# Substitutions in a minibinder against ferric uptake regulation protein

The target is the ferric uptake regulation protein from Betaproteobacteria.

Target sequence: MSTDRIELKDIGLKVTFPRLKILDVFRNSEQRHLSAEDVYRLLMNDGVEIGLATVYRVLTQFEQVDLLKRSQLGSSKAVYELNDGERNHGHIVCTQSGDVTEFYDPQIEKRLQKICEERGFTLSEHTITVFATPKA

Starting binder: GYSDYDEILIVIRKVEGGYQVLVLAVRFDDDDDDDKEVVYRTVYVDDLDSARYEAQKVIDELKASGYELYYEIDSNVFIFRKKQ

Modelled complex:
Amino acid sequence: MSTDRIELKDIGLKVTFPRLKILDVFRNSEQRHLSAEDVYRLLMNDGVEIGLATVYRVLTQFEQVDLLKRSQLGSSKAVYELNDGERNHGHIVCTQSGDVTEFYDPQIEKRLQKICEERGFTLSEHTITVFATPKA
Amino acid sequence: GYSDYDEILIVIRKVEGGYQVLVLAVRFDDDDDDDKEVVYRTVYVDDLDSARYEAQKVIDELKASGYELYYEIDSNVFIFRKKQ
């Protein structure tokens, strides 16, 4: 039994061919952030025949159950990524290209922990999105 | 008409030379693998304002036909389903 079948059942989603194939795209893709059109193109390139409406519907379902995260990181179209426990990584969005670069800085983590503690909280998770332009 | 379909998507896509307004119609099956999807309408326009105007016309038609907005993905993708 594949881990994809187990994960879908555990979150209350019926196991279907489109759901398995779309999840597989995110697990095997070198690009972490994919638009719906990227997913559709990757499926077509692999000879997997799944309609564009089905791609949007599955992505929406996966977002609604927190299997995927959706971001509109400064671009005209949404991108999706696996919600796989890398919640503490930050993202730098290029405002010109829309390309996303991940970063992690333990000094930022420490500062956020201190901010929370000073206000009576314990940091559990955070997300940071930075919008930037390329250097000349 | 729209009445034969469970779900209608309106997708505004940037294409070479302008924008495409794509209307997809879906009839659900008991097994999501067998959903039937057709291109209901395609319109090509020169700019985004024109694309949004054409999309709004379809939105108005859908609301008049007993559909309601189910989900909106960024301002370019609208998913409509029949009212319960």

All structures and binding effects here are computed, not measured.

1. Q: True or false: changing binder aspartate 29 to glutamate, aspartate 32 to glycine and aspartate 33 to asparagine boosts affinity.

A: False; predicted affinity stays about level, and the start remains the running best. Position 32 loses its salt bridge to target Arg19, but binder Asp31 gains one to target Lys14, perhaps compensating.

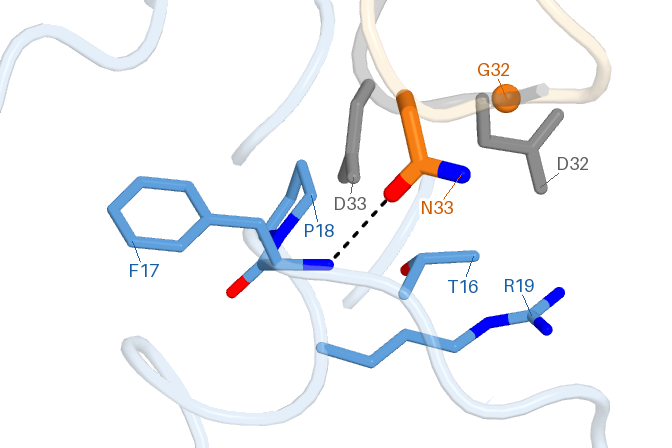
Aspartate 32 to glycine and aspartate 33 to asparagine (old gray, new orange), near target Thr16 through Arg19 (blue). Only one of the repeated predictions is pictured each time, with dashes for its possible hydrogen bonds; the text counts only contacts that most of the models share.

2. Q: With glutamate 7 to methionine and aspartate 33 to asparagine, would the binder hold on more firmly?

A: No, less firmly, by prediction. Met7 cannot keep the salt bridge to target Arg57, and Asn33 loses the packing against target Thr16 and Pro18. Either loss could contribute.

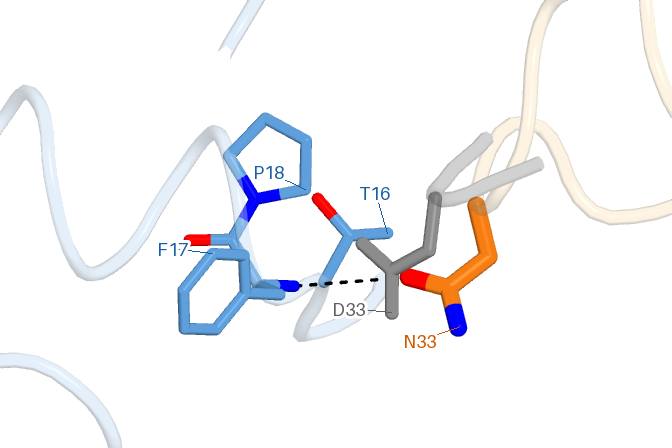
Aspartate 33 to asparagine, near target Thr16, Phe17 and Pro18.

3. Q: Claim: changing phenylalanine 28 to arginine, aspartate 33 to threonine and tyrosine 71 to serine leaves binding about equal. True?

A: False; predicted binding is far worse, with no reliable placement. Serine is probably too short to replace tyrosine against target Thr60 and Glu63, and Arg28 may repel target Arg57.

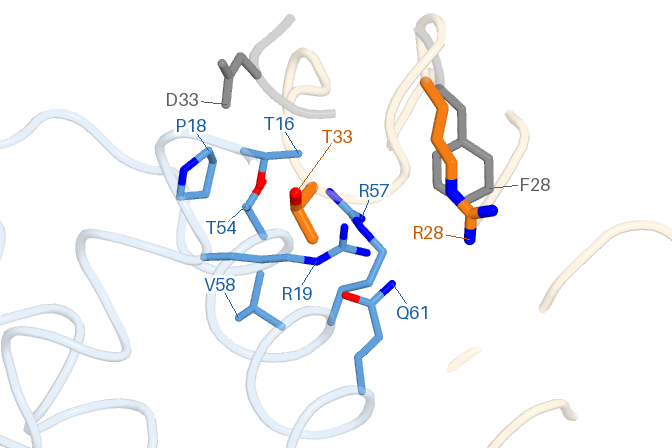
Aspartate 33 to threonine and phenylalanine 28 to arginine, overlaid on the earlier pose near target Thr16 and Arg57.

4. Q: Statement: changing aspartates 33 and 35 to tryptophan and isoleucine 73 to leucine impairs recognition. True?

A: True, predicted recognition suffers badly, and the binding mode becomes uncertain. Tryptophan cannot reproduce binder Asp35's salt bridge to target Arg57, though any of these substitutions could be responsible.

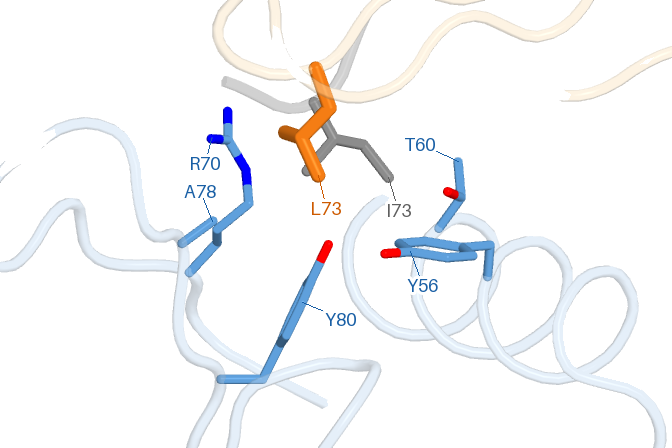
Isoleucine 73 to leucine, near target Tyr56 and Thr60.

5. Q: Is glutamate 7 to glutamine with aspartate 74 to tyrosine beneficial, detrimental or neutral?

A: Detrimental to predicted binding. Gln7 trades the salt bridge to target Arg57 for a hydrogen bond. Tyr74 spreads over target Arg70 through Gln72 but gives up the hydrogen bond to target Ala78's backbone, while binder Ile73 leaves target Tyr56. The losses seem to outweigh the added packing.

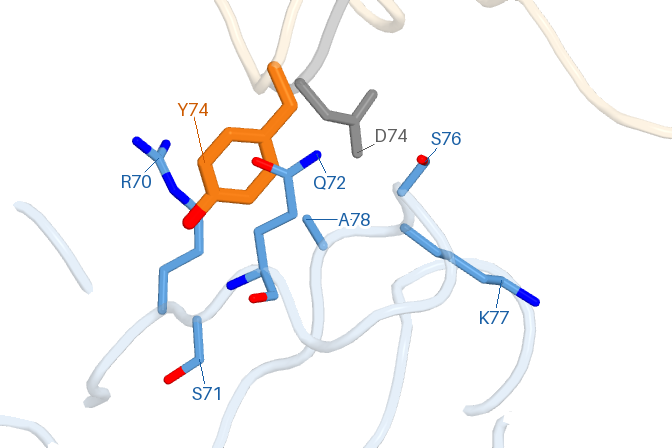
Aspartate 74 to tyrosine, near target Arg70, Gln72 and Ala78.

6. Q: Could aspartate 32 to glycine with serine 75 to proline strengthen binding?

A: Yes, predicted binding improves, and this variant becomes the running best. Pro75 rests against target Ser76, where serine made no lasting contact, and may stiffen its loop. Binder Tyr71 gains a hydrogen bond to target Arg70. The salt bridge from position 32 to target Arg19 again appears dispensable.

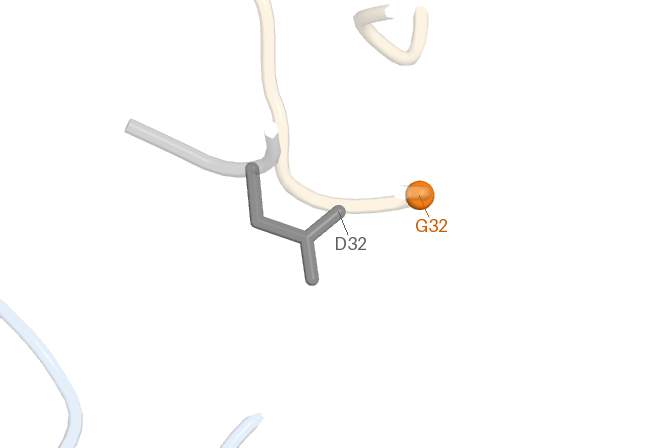
Aspartate 32 to glycine, with the old binder overlaid on the new pose.

7. Q: True or false: leucine 9 to glutamine with leucine 24 to alanine boosts affinity.

A: False; predicted affinity falls sharply. Together the leucines cover target Leu52, Ala53 and Tyr56. Gln9 hydrogen-bonds to target Ala53's backbone but leaves Tyr56, and binder Ala24 hardly reaches the surface, suggesting this patch needs nonpolar bulk.

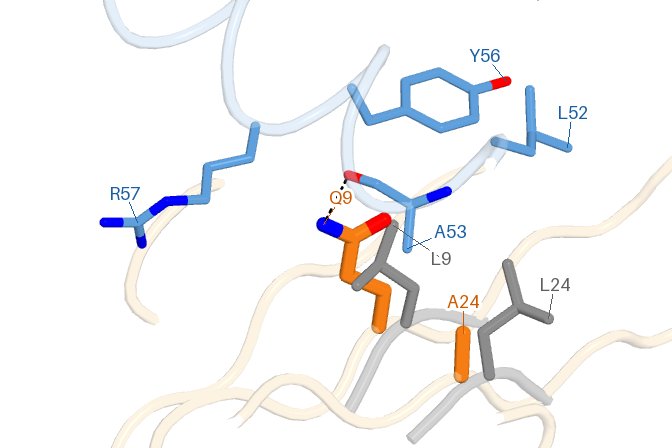
Leucine 9 to glutamine and leucine 24 to alanine, near target Leu52, Ala53 and Tyr56.

8. Q: With glutamate 7 to methionine, glutamate 16 to proline and arginine 81 to leucine, would the binder grip more firmly?

A: No, the modelled grip weakens. Met7 gains packing against target Ala53 and Arg57, while Pro16 and Leu81 of the binder make no stable contact. The contacts do not explain the decline.

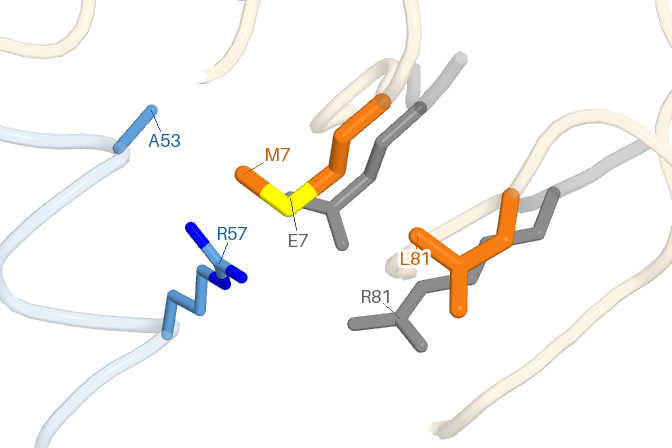
Glutamate 7 to methionine and arginine 81 to leucine, with target Ala53 and Arg57.

9. Q: Claim: a variant with glutamate 7 to lysine, tyrosine 71 to phenylalanine and aspartate 74 to serine matches the running best. True?

A: False; predicted binding is much worse, with no dependable pose. Phenylalanine lacks the hydroxyl for hydrogen bonding to target Glu63 and Arg70, and lysine may repel target Arg57.

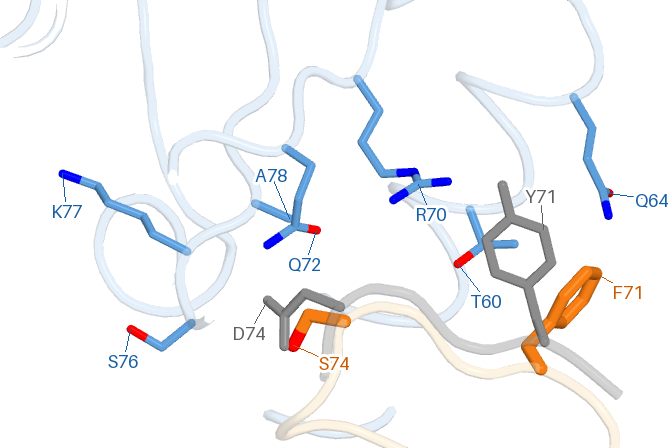
Tyrosine 71 to phenylalanine and aspartate 74 to serine, near target Thr60, Arg70 and Ala78.

10. Q: Statement: changing valine 26 to aspartate, glutamate 37 to leucine and tyrosine 71 to glutamate impairs recognition. True?

A: True, severely so in the prediction, which finds no convincing placement. Leucine cannot supply binder Glu37's hydrogen bonds to the backbone of target Leu52 and Ala53, and Glu71 may repel target Glu63.

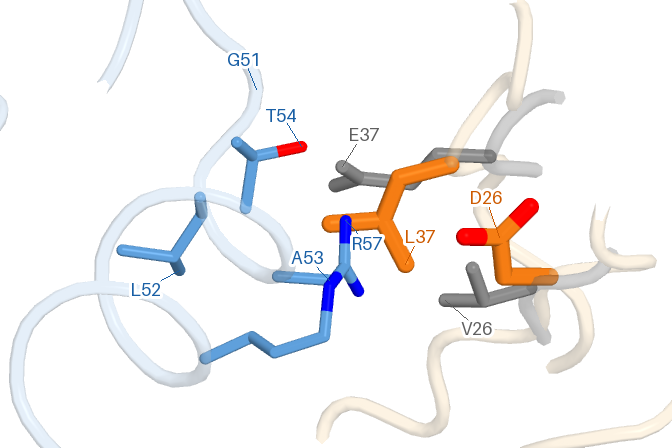
Glutamate 37 to leucine and valine 26 to aspartate, overlaid on the earlier pose near target Gly51 through Thr54.

11. Q: Which label fits leucine 24 to phenylalanine, isoleucine 73 to leucine and aspartate 74 to glutamine: beneficial, detrimental or neutral?

A: Strongly detrimental, by prediction. The new shapes may fit poorly against target Leu52, Tyr56 and Ala78, but the pose is too uncertain to tell.

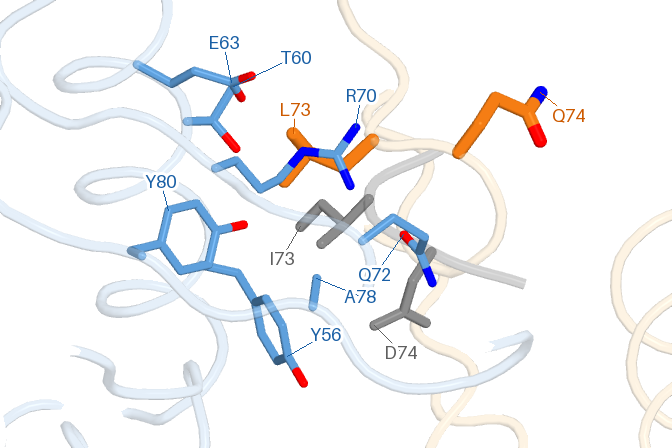
Isoleucine 73 to leucine and aspartate 74 to glutamine, near target Tyr56 and Ala78.

12. Q: Could aspartate 33 to leucine with isoleucine 73 to tyrosine boost binding?

A: No, computed binding drops steeply. Tyr73 adds hydrogen bonds to the target helix, but binder Val11, Tyr71 and Asp74 lose contacts with target Tyr56, Arg70 and Ala78, respectively. The larger ring may crowd its neighbours.

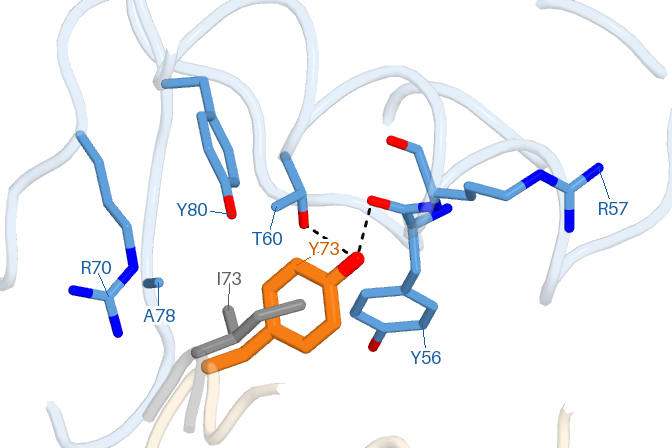
Isoleucine 73 to tyrosine, near target Tyr56, Arg57 and Thr60.

13. Q: True or false: changing phenylalanine 28 to leucine, aspartate 74 to glycine and proline 75 to alanine raises affinity.

A: False; predicted affinity plunges, and no trustworthy pose emerges. Binder Asp74 and Pro75 lie along target Ser76 through Ala78, and smaller, more flexible replacements may loosen that hold.

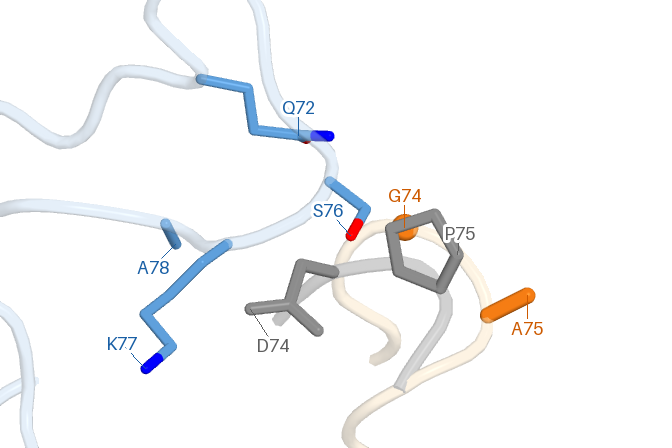
Aspartate 74 to glycine and proline 75 to alanine, overlaid on the earlier pose near target Ser76 through Ala78.

14. Q: With leucine 9 to asparagine and leucine 22 to valine, would the binder hold more firmly?

A: No, the expected hold is weaker. Polar Asn9 only grazes target Ala53 and Tyr56, which leucine covers, and Val22 loses a marginal contact with target Leu52. Reduced nonpolar packing is the likely cost.

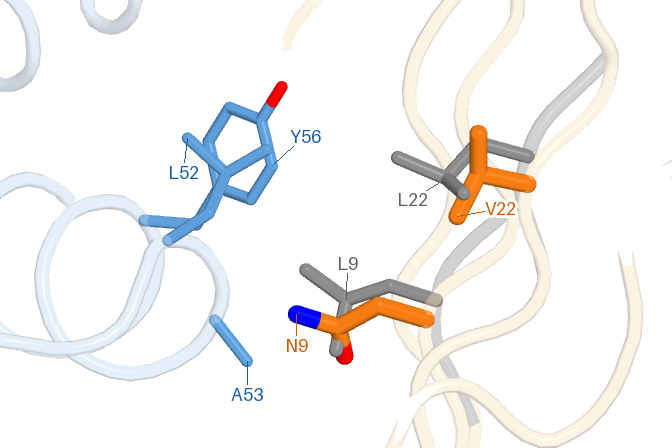
Leucine 9 to asparagine and leucine 22 to valine, near target Leu52, Ala53 and Tyr56.

15. Q: Claim: changing glutamate 7 to methionine, aspartate 30 to proline and isoleucine 73 to valine leaves binding about equal. True?

A: False; predicted binding improves, making this the running best. Met7 lies against target Ala53 and Arg57, and Val73 keeps isoleucine's contacts with target Tyr56 and Arg70. Pro30 may steady its loop, where binder Asp31 and Asp33 gain hydrogen bonds to target Lys14 and Phe17. However, those bonds and the Met7 packing also appear in the weaker variant 8, so they cannot alone explain the gain.

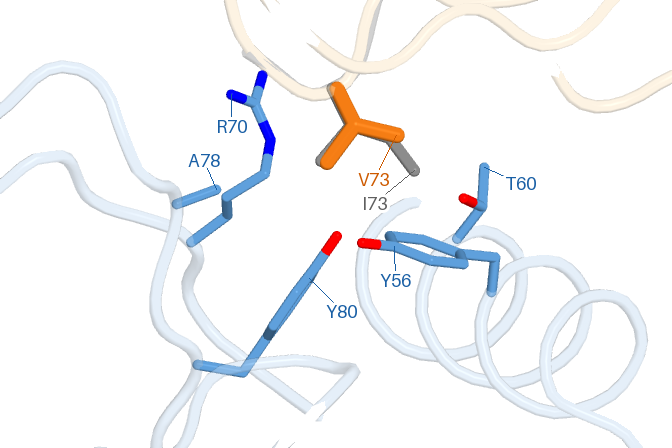
Isoleucine 73 to valine, near target Tyr56 and Arg70.

16. Q: Statement: tyrosine 71 to glutamate with valine 73 to phenylalanine impairs recognition. True?

A: True, modelled recognition is greatly impaired. Glu71 loses tyrosine's packing on target Thr60 and its hydrogen bonds to target Glu63 and Arg70. Phe73 still meets target Tyr56, but its bulk may help push binder Pro75 off target Ser76.

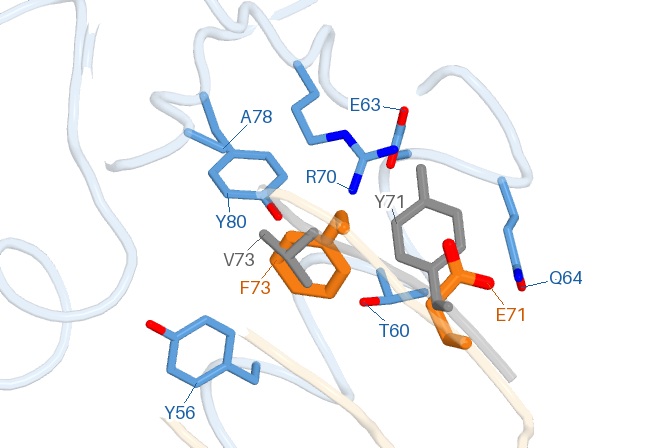
Valine 73 to phenylalanine and tyrosine 71 to glutamate, near target Tyr56, Glu63 and Arg70.

17. Q: Is leucine 9 to valine with arginine 81 to leucine beneficial, detrimental or neutral?

A: About neutral for predicted binding, so neither is kept. Val9 retains target Ala53 but loses Tyr56, which binder Val11 and Ile79 now cover, perhaps compensating. Position 81 stays off the interface.

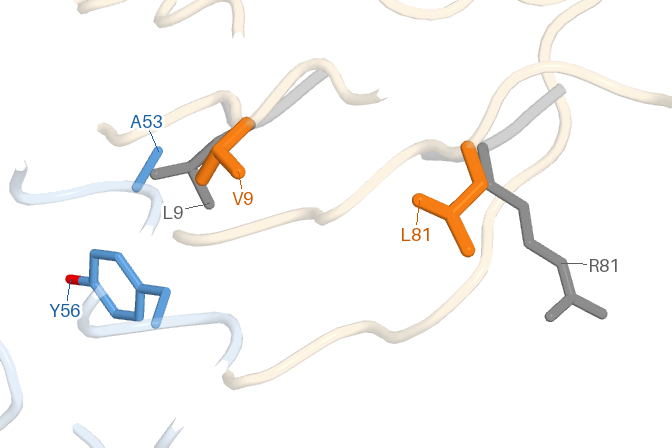
Leucine 9 to valine and arginine 81 to leucine, with target Ala53 and Tyr56.

The overall best is variant 15, predicted to bind far better than the start. It carries Met7, Pro30, Gly32, Val73 and Pro75.

Final binder: GYSDYDMILIVIRKVEGGYQVLVLAVRFDPDGDDDKEVVYRTVYVDDLDSARYEAQKVIDELKASGYELYYEVDPNVFIFRKKQ

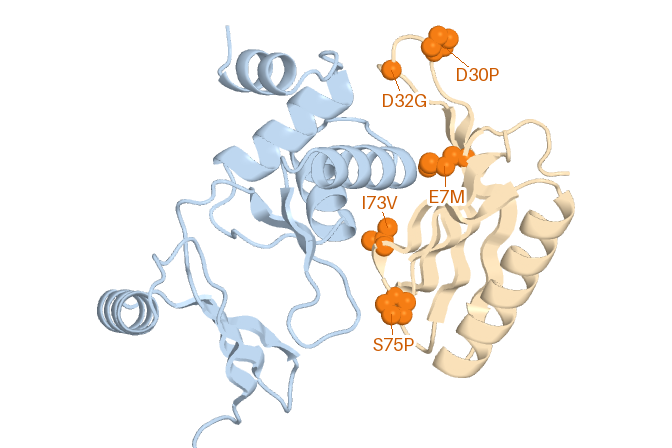
The final complex, with target pale blue, binder pale orange and substituted side chains as orange spheres.

The predictions favor aliphatic side chains at binder positions 9, 24 and 73, covering target Leu52, Ala53 and Tyr56: leucine or valine at 9, leucine at 24, and valine or isoleucine at 73. Around that patch, they favor keeping binder Glu37 for the backbone at the start of the target helix, Asp35 for target Arg57, Tyr71 for target Thr60, Glu63 and Arg70, and Asp74 with Pro75 for the target loop at Ser76 through Ala78.

They disfavor polar residues at binder position 9, aromatic rings or leucine at 73, and replacing Leu24, Tyr71 or Asp74. Because every variant combines substitutions, each preference remains an inference.